# Designing a minibinder against TsaE

The target was the tRNA threonylcarbamoyladenosine biosynthesis protein TsaE from the Parcubacteria group.

Target sequence: MISKSVEETKKIARDFAKSVAPVAAPGASAGHATIIALRGDLGSGKTTFAKSFAEAIGLSPDDVTSPTFVIEKRFDIGDHAHFRRFIHIDAYRLEKPEEIERLGWRETSADPANLILVEWPENLGAALPEDAIRISFKFIDENTREIVFN

Starting binder sequence: QEEKEEKEAKEFVKEFEDKYEKELEEAKDEGEKKEIKEMYKSNIESFSSGKIPFGRNQIVYFHPDLSPEFKEKIKKLLKEFRKKIQ

In silico complex, binder last:
């Protein structure tokens, strides 16, 4: 889809946040974490989307910004209808997928109470589940961004 | 490199301080203010092995390859902030 303003990107993020819910697979005994993978370069609208998403789930937009030496932030969001924790992961500095495993990724990604936002998901490699919600951001021109949900 | 790390450590601790001040401003009464102060002192004392509790509802995890020297810079700045908490 095409966004022609910061306000359109914010609305897309808010509408997406309202729709996000734990994956319910027919016949599955337990779910897993809901993982949103954001891919896009600087200026692509990714940061605007992430901040509006965080606001829509009851956090401050500043909660999704961090220095590159911080890899993960975990937030209690016990008021949310579906999730207990929001987890922001910035994989920019990850060189090998096994580095995320030292932070307990296997347990974190298996917990259906977790809503996880991952930046630089390409650095997770095979650790990123196949059913993660992938969102790609592309700069088109000064006022225009392309946002693709996979 | 050392100048960049010093700046980054100061910026991180400032974010920690700013969150403390915001929570104090939002506190309902003196009892809650006292609770917030004790919690932040405890959070600083809990700084260990790649993570720190950060306010009431947040835990921050550092990249696993962070140097011991950089961690020590953060720890020193947090100790200085702890002295300001009355």
């Amino acid at each position: 889809m095409i966004s022609k303003s910061v306000e359109e990107t914010k609305k897309i993020a808010r509408d997406f946040a309202k729709s996000v819910a734990p994956v319910a697979a027919p016949g599955a005994s337990a779910g897993h974490a809901t993982i949103i993978a954001l891919r896009g370069d600087l200026g692509s609208g990714k940061t605007t989307f992430a901040k509006s998403f965080a606001e829509a789930i009851g956090l401050s937009p500043d909660d999704v910004t961090s220095p590159t030496f911080v890899i993960e932030k975990r937030f209690d969001i016990g008021d949310h209808a579906h999730f207990r924790r929001f987890i922001h992961i910035d994989a920019y500095r990850l060189e090998k997928p096994e580095e995320i495993e030292r932070l307990g990724w296997r347990e974190t990604s298996a917990d259906p109470a977790n809503l996880i936002l991952v930046e630089w998901p390409e650095n997770l490699g095979a650790a990123l589940p196949e059913d993660a919600i992938r969102i790609s951001f592309k700069f088109i021109d000064e006022n225009t961004r392309e946002i693709v949900f996979n | 490199q050392e100048e960049k790390e010093e700046k980054e450590a100061k910026e991180f601790v400032k974010e920690f301080e700013d969150k403390y001040e915001k929570e104090l401003e939002e506190a309902k009464d003196e009892g809650e203010k006292k609770e917030i102060k004790e919690m932040y002192k405890s959070n600083i004392e809990s700084f260990s092995s790649g993570k720190i509790p950060f306010g009431r509802n947040q835990i921050v995890y550092f990249h696993p390859d962070l140097s011991p020297e950089f961690k020590e810079k953060i720890k020193k700045l947090l100790k200085e902030f702890r002295k300001k908490i009355q």

None of these binders was made or tested, so every structure and binding effect below is a prediction.

## The first helix and the pairing strand

In trial 1, the binder with phenylalanine 12 changed to tyrosine and phenylalanine 70 to arginine was predicted to grip the target far less tightly than the starting baseline. The two original rings, on the binder's first and third helices, lay against target Phe69, and Phe12 also met target Val70. The variant had no reliable bound structure, but adding a hydroxyl and a charge around this greasy patch was a plausible cause.

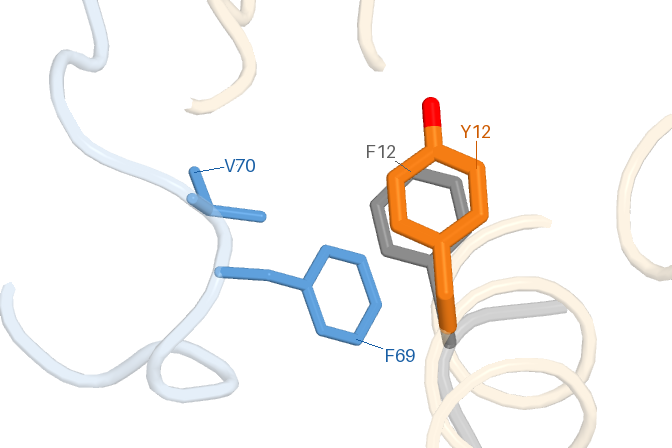
Phenylalanine 12 to tyrosine, with the old side chain in gray, the new one in orange, and target Phe69 and Val70 in blue. Throughout, dashed lines are the polar contacts of just the one model drawn; the description keeps to bonds found in a majority of the models.

Trial 2 combined phenylalanine 12 to tyrosine with proline 64 to histidine, and was modelled as a strongly affinity-reducing change. Binder Pro64 had rested on target Arg102 from the loop after the second strand. No dependable complex emerged. Tyr12 was common to both losses, which cast suspicion on it, although removing a loop-stiffening proline could also have hurt.

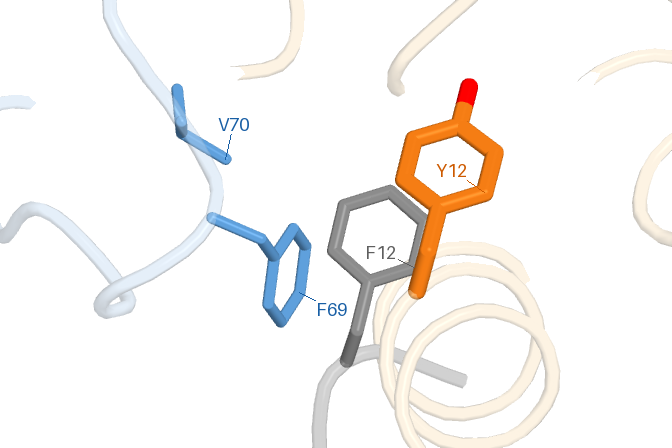
Phenylalanine 12 to tyrosine beside target Phe69 and Val70.

Computed for trial 3, glutamine 58 to arginine with phenylalanine 62 to tyrosine: much weaker binding. Both sat on the binder's second strand, which paired with a target strand. Gln58 had leaned on target Phe75, and Phe62 on target Phe69 and Val70. A hydroxyl may have been costly to bury there, or Arg58 may have been repelled by the target's basic strand, but the variant's placement was too uncertain to tell.

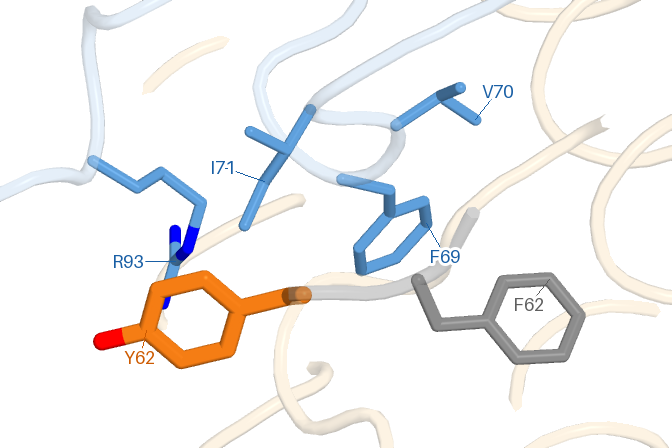
Phenylalanine 62 to tyrosine among target Phe69, Val70, Ile71 and Arg93.

When trial 4 introduced glutamine 58 to asparagine and aspartate 65 to valine, the prediction was looser binding. The first shortened the side chain that reached target Phe75, and the second removed the loop charge that formed a salt bridge with target Arg102. Either could have mattered, and no trustworthy complex was available to separate them.

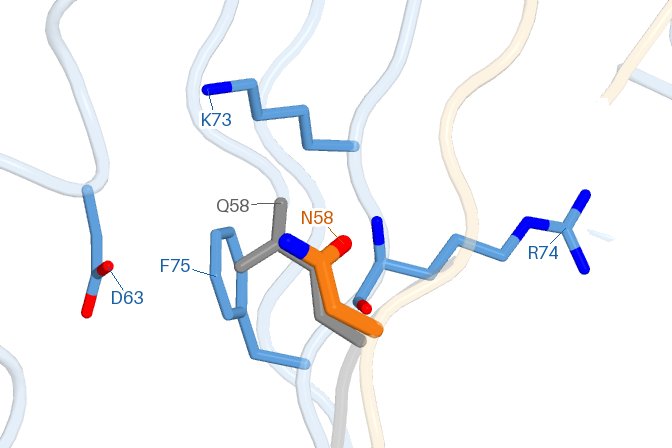
Glutamine 58 to asparagine near target Asp63, Lys73, Arg74 and Phe75.

Once glutamate 15 to asparagine and tyrosine 61 to methionine were made in trial 5, the binder was expected to hold about as tightly as the baseline. Its first helix lost a salt bridge to target Lys73. On the strand, Met61 kept the backbone hydrogen bonds to target Ile71 and Glu72 and still lay along Glu72 and Arg74, though it no longer reached Leu103. A long nonpolar side chain apparently covered much of the ring's job. Neither substitution was kept.

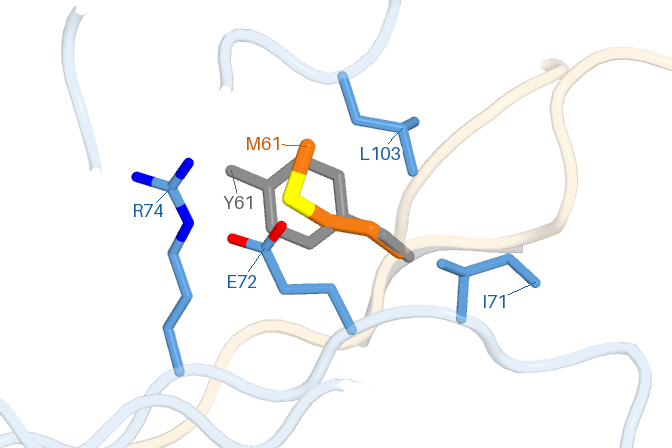
Tyrosine 61 to methionine with target Ile71, Glu72, Arg74 and Leu103.

## The third helix, the strand and the loop between them

In trial 6, the form carrying phenylalanine 70 to arginine and isoleucine 74 to methionine gripped less tightly in the model. On the binder's third helix, Phe70 had pressed against target Phe69, while Ile74 only grazed it. The variant could not be placed with confidence. Two flexible side chains, one of them positively charged and potentially near target Arg93, may have made a poorer seat for the target's ring.

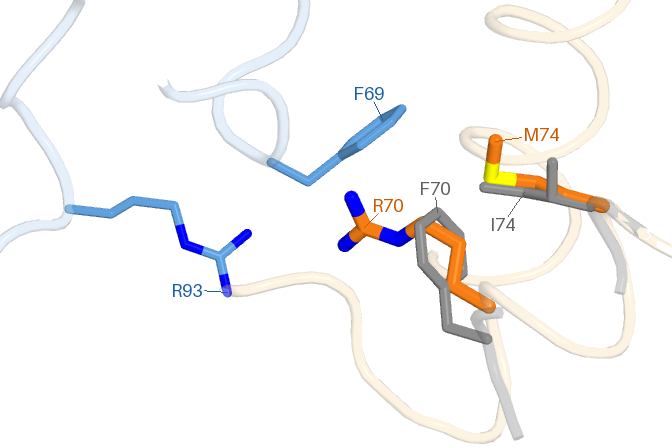
Phenylalanine 70 to arginine and isoleucine 74 to methionine, overlaid on the earlier design's pose, with target Phe69 and Arg93.

Trial 7, glutamine 58 to aspartate with tyrosine 61 to glutamine, was a predicted affinity-reducing change. The old strand residues had covered target Phe75 and the patch of Glu72, Arg74 and Leu103, respectively. The new contacts were uncertain, but both replacements offered less nonpolar surface, which may have left the paired strands with less support.

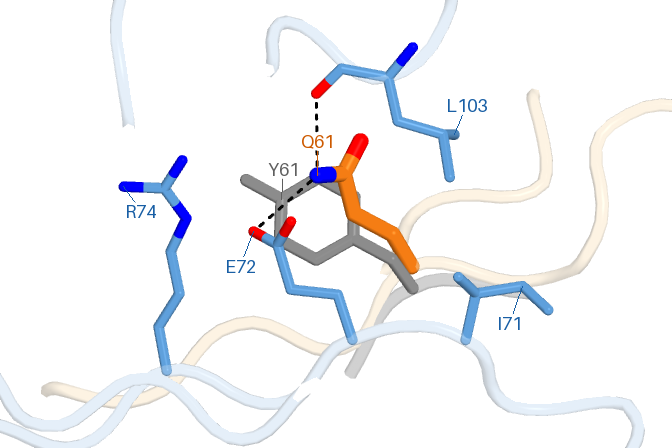
Tyrosine 61 to glutamine with target Ile71, Glu72, Arg74 and Leu103.

For trial 8, leucine 66 to glutamate with phenylalanine 70 to aspartate, the computed result was essentially unaltered binding. In the binder's loop, Glu66 still touched target Phe69 and added a salt bridge to Arg93, whereas Asp70 made no lasting contact. Binder Ile74 now met target Phe69 and binder Glu8 hydrogen bonded to target Thr68, while binder Val60 left target Lys73. Gains and losses seemed to cancel, and the starting design remained the baseline.

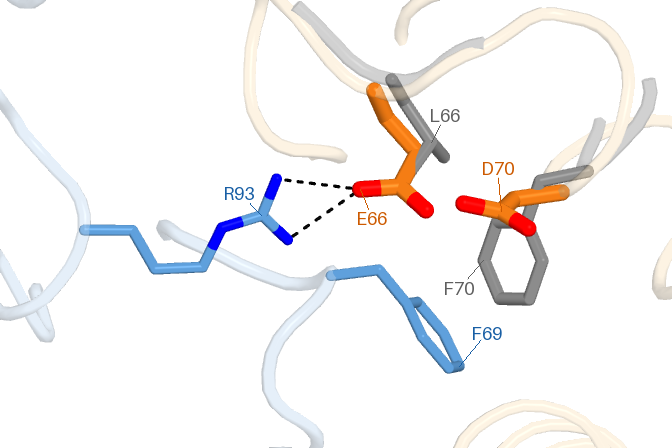
Leucine 66 to glutamate and phenylalanine 70 to aspartate beside target Phe69 and Arg93.

Introducing isoleucine 59 to threonine in trial 9 gave tighter predicted binding. Both residues made the same backbone hydrogen bond to target Arg74, so the local contacts did not explain the gain. Threonine suits strands and is more polar, which perhaps favored it at a position with no side-chain contact to the target. Elsewhere, binder Glu8 and Lys19 gained salt bridges to target Arg93 and Asp63, respectively, although binder Lys4 also approached the like-charged Arg93. Thr59 joined the baseline.

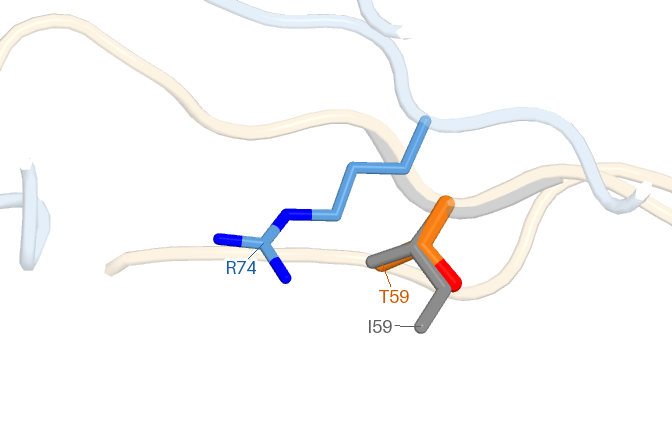
Isoleucine 59 to threonine next to target Arg74.

With aspartate 65 changed to methionine in trial 10, the binder was expected to grip more loosely than this new baseline. Asp65 had paired with target Arg102 despite sitting near the negative Glu99, and Met65 hardly reached either. Binder Pro64 also lost Arg102, and binder His63 lost target Ile71. The salt bridge was probably worth more than the neighboring repulsion cost, so aspartate stayed.

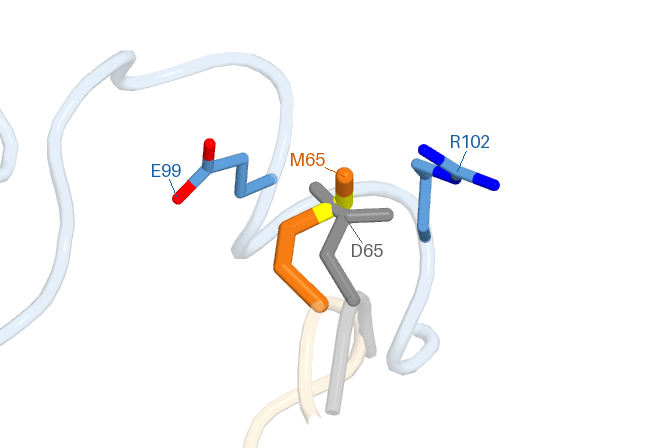
Aspartate 65 to methionine with target Glu99 and Arg102.

## Along the strand and its neighboring helices

In trial 11, the form with glutamate 5 to leucine and histidine 63 to tyrosine was predicted to grip the target more tightly. At the end of the binder's strand, Tyr63 kept histidine's hydrogen bonds to the backbone of target Phe69 and Arg93, and its packing against Ile71 and Arg93. It added packing against Phe69, Val70 and Leu94 and a hydrogen bond to the backbone of Asp90.

Leu5, on the first helix, only brushed target Thr68 and Phe69. Nearby, binder Glu8 traded target Arg93 for Pro67 and Thr68, and binder Phe12 lost target Val70. The contacts suggested a good fit for the larger, hydroxyl-tipped ring, but this trial could not divide the credit. Both substitutions were carried forward.

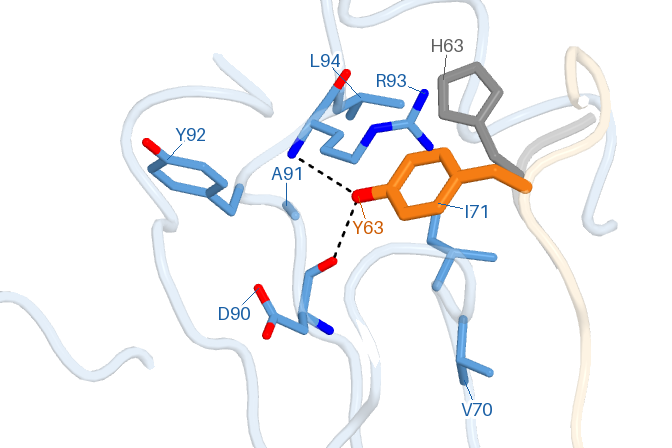
Histidine 63 to tyrosine among target Val70, Ile71 and Asp90 through Leu94.

Trial 12, asparagine 57 to alanine with glutamine 58 to leucine, was computed to be a sharply affinity-reducing change. At the strand's other end, the binder's loop residue Asn57 had made a backbone hydrogen bond with target Asp76, next to Gln58 on target Phe75. No convincing complex was obtained. Alanine could in principle make the same bond, so an altered loop shape or a poorly fitting leucine seemed possible explanations.

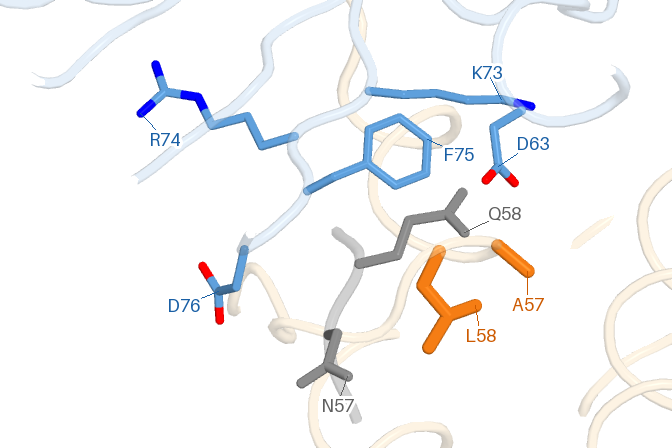
Asparagine 57 to alanine and glutamine 58 to leucine, overlaid on the earlier design's pose, with target Asp63 and Lys73 through Asp76.

Computed for trial 13, tyrosine 61 to lysine with phenylalanine 70 to glycine: weaker binding. Binder Lys61 preserved the strand pairing and gained a salt bridge to target Glu72 and a hydrogen bond to the backbone of Leu103, but its charge lay close to Arg74. Binder Gly70 gave up the contact with target Phe69. Repulsion, lost packing and glycine's tendency to loosen helices could each have contributed, outweighing extra contacts from binder Leu5 and Phe12.

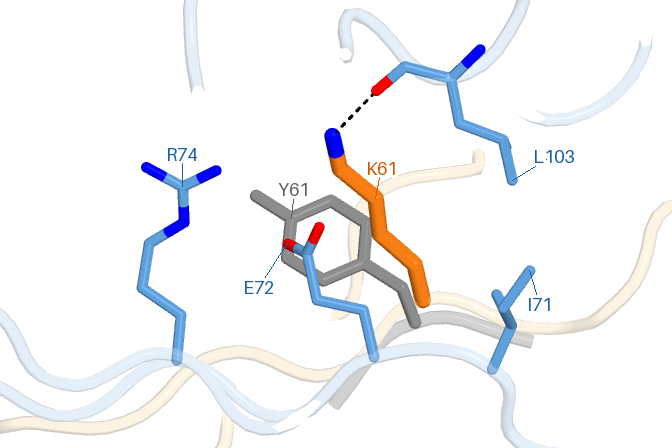
Tyrosine 61 to lysine with target Ile71, Glu72, Arg74 and Leu103.

When trial 14 introduced tyrosine 63 to leucine alone, the model showed looser binding. Leu63 retained the backbone bond to target Phe69 and contact with Phe69, Ile71 and Arg93. It missed Val70 and Leu94 and lost the hydrogen bonds to the backbone of Asp90 and Arg93, while binder Glu8 shed contacts with target Pro67 and Thr68. This suggested that the site rewarded tyrosine's reach and polar tip beyond plain hydrophobicity. Tyr63 stayed.

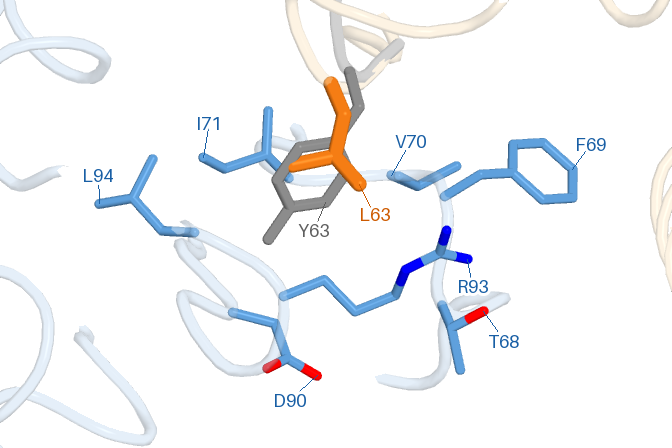
Tyrosine 63 to leucine among target Thr68 through Ile71, Asp90, Arg93 and Leu94.

## Around target Phe69

Once phenylalanine 70 to threonine and isoleucine 74 to leucine were made in trial 15, the binder was predicted to hold more tightly than the baseline. Both third-helix positions touched target Phe69 before and after, and binder Leu5 now settled against it too, although binder Asp65 came near the like-charged target Glu99. A smaller residue at 70 and a differently branched one at 74 may together have seated the target's ring more snugly. Both entered the baseline.

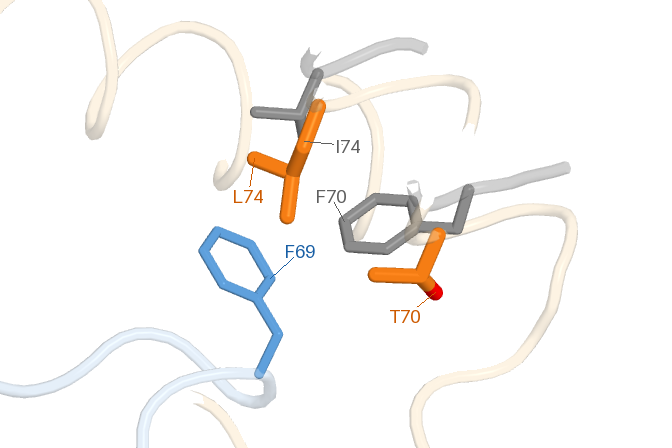
Phenylalanine 70 to threonine and isoleucine 74 to leucine around target Phe69.

In trial 16, the form with phenylalanine 62 to leucine and leucine 74 back to isoleucine was modelled as gripping less tightly. Binder Phe62 had packed against target Phe69 and Val70, which Leu62 merely skimmed. Ile74 still met Phe69, but binder Leu5 and Ala9 lost it. The smaller strand residue probably left the cluster underfilled, though the reversal at 74 may have shared the blame.

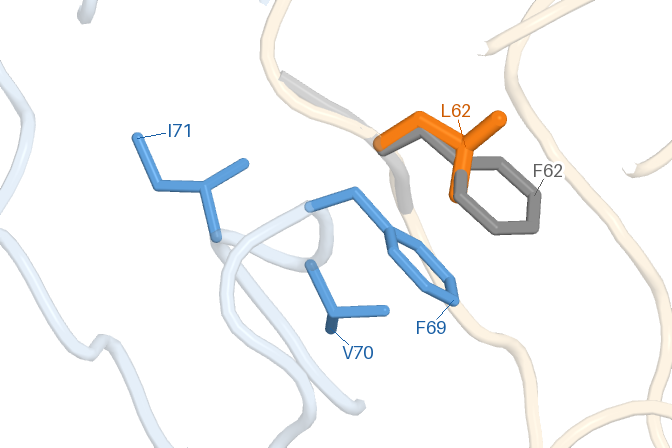
Phenylalanine 62 to leucine beside target Phe69, Val70 and Ile71.

Trial 17, leucine 66 to isoleucine, was predicted to be a roughly affinity-neutral change. Either isomer lay against target Phe69 from the binder's loop. Next door, binder Asp65 gained a salt bridge to target Arg93 but also neared the negative Glu95. The position seemed tolerant of the different branching, and the baseline kept leucine.

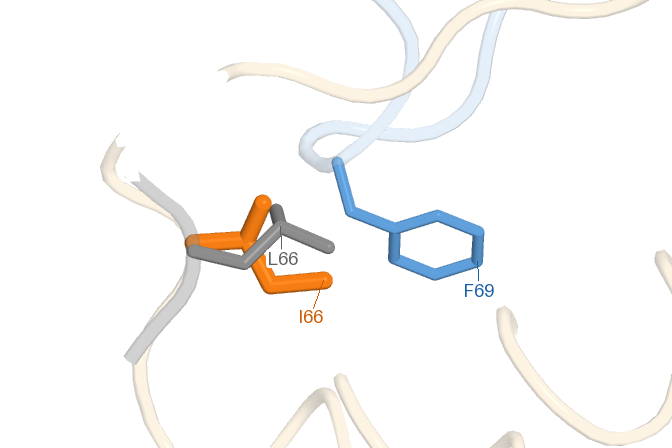
Leucine 66 to isoleucine beside target Phe69.

## The whole interface

The best design came from trial 15 and was predicted to bind far more tightly than the start. It carried glutamate 5 to leucine, isoleucine 59 to threonine, histidine 63 to tyrosine, phenylalanine 70 to threonine and isoleucine 74 to leucine.

Final binder sequence: QEEKLEKEAKEFVKEFEDKYEKELEEAKDEGEKKEIKEMYKSNIESFSSGKIPFGRNQTVYFYPDLSPETKEKLKKLLKEFRKKIQ

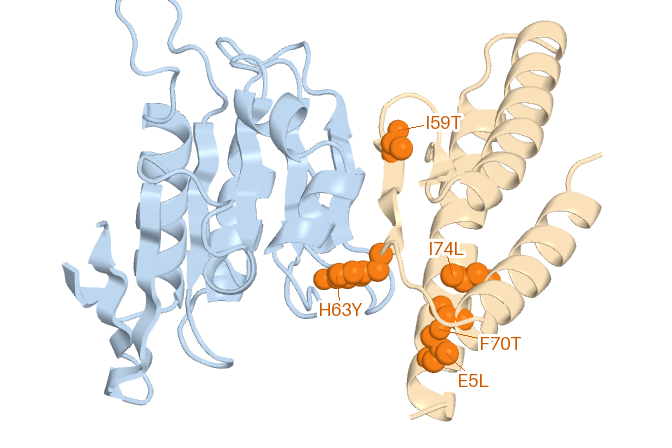
The final complex, with the target in pale blue, the binder in pale orange and the side chains that differ from the start as orange spheres.

The predictions favored a binder that paired its backbone, from Asn57 to Tyr63, with the target's stretch from Phe69 to Asp76. Along that binder segment they favored threonine at 59 and tyrosine at 63, where the side chain combined packing with hydrogen bonds to the target's backbone. Position 61 appeared to suit a long, largely nonpolar side chain, and Asp65 supplied a useful negative charge opposite target Arg102.

They also favored a mostly hydrophobic pocket around target Phe69, built from binder Leu5, Ala9, Phe12, Phe62, Tyr63, Leu66, Thr70 and Leu74, with Glu8 bonding to target Thr68 at its rim. Position 70 did not need a ring.

The clearest things to avoid were leucine at 63 and an uncharged hydrophobe at 65. Tyrosine at 12, replacements for Gln58 or Phe62, glutamine or lysine at 61, and arginine or glycine at 70 also accompanied weaker predicted binding, though each was tried only alongside another substitution.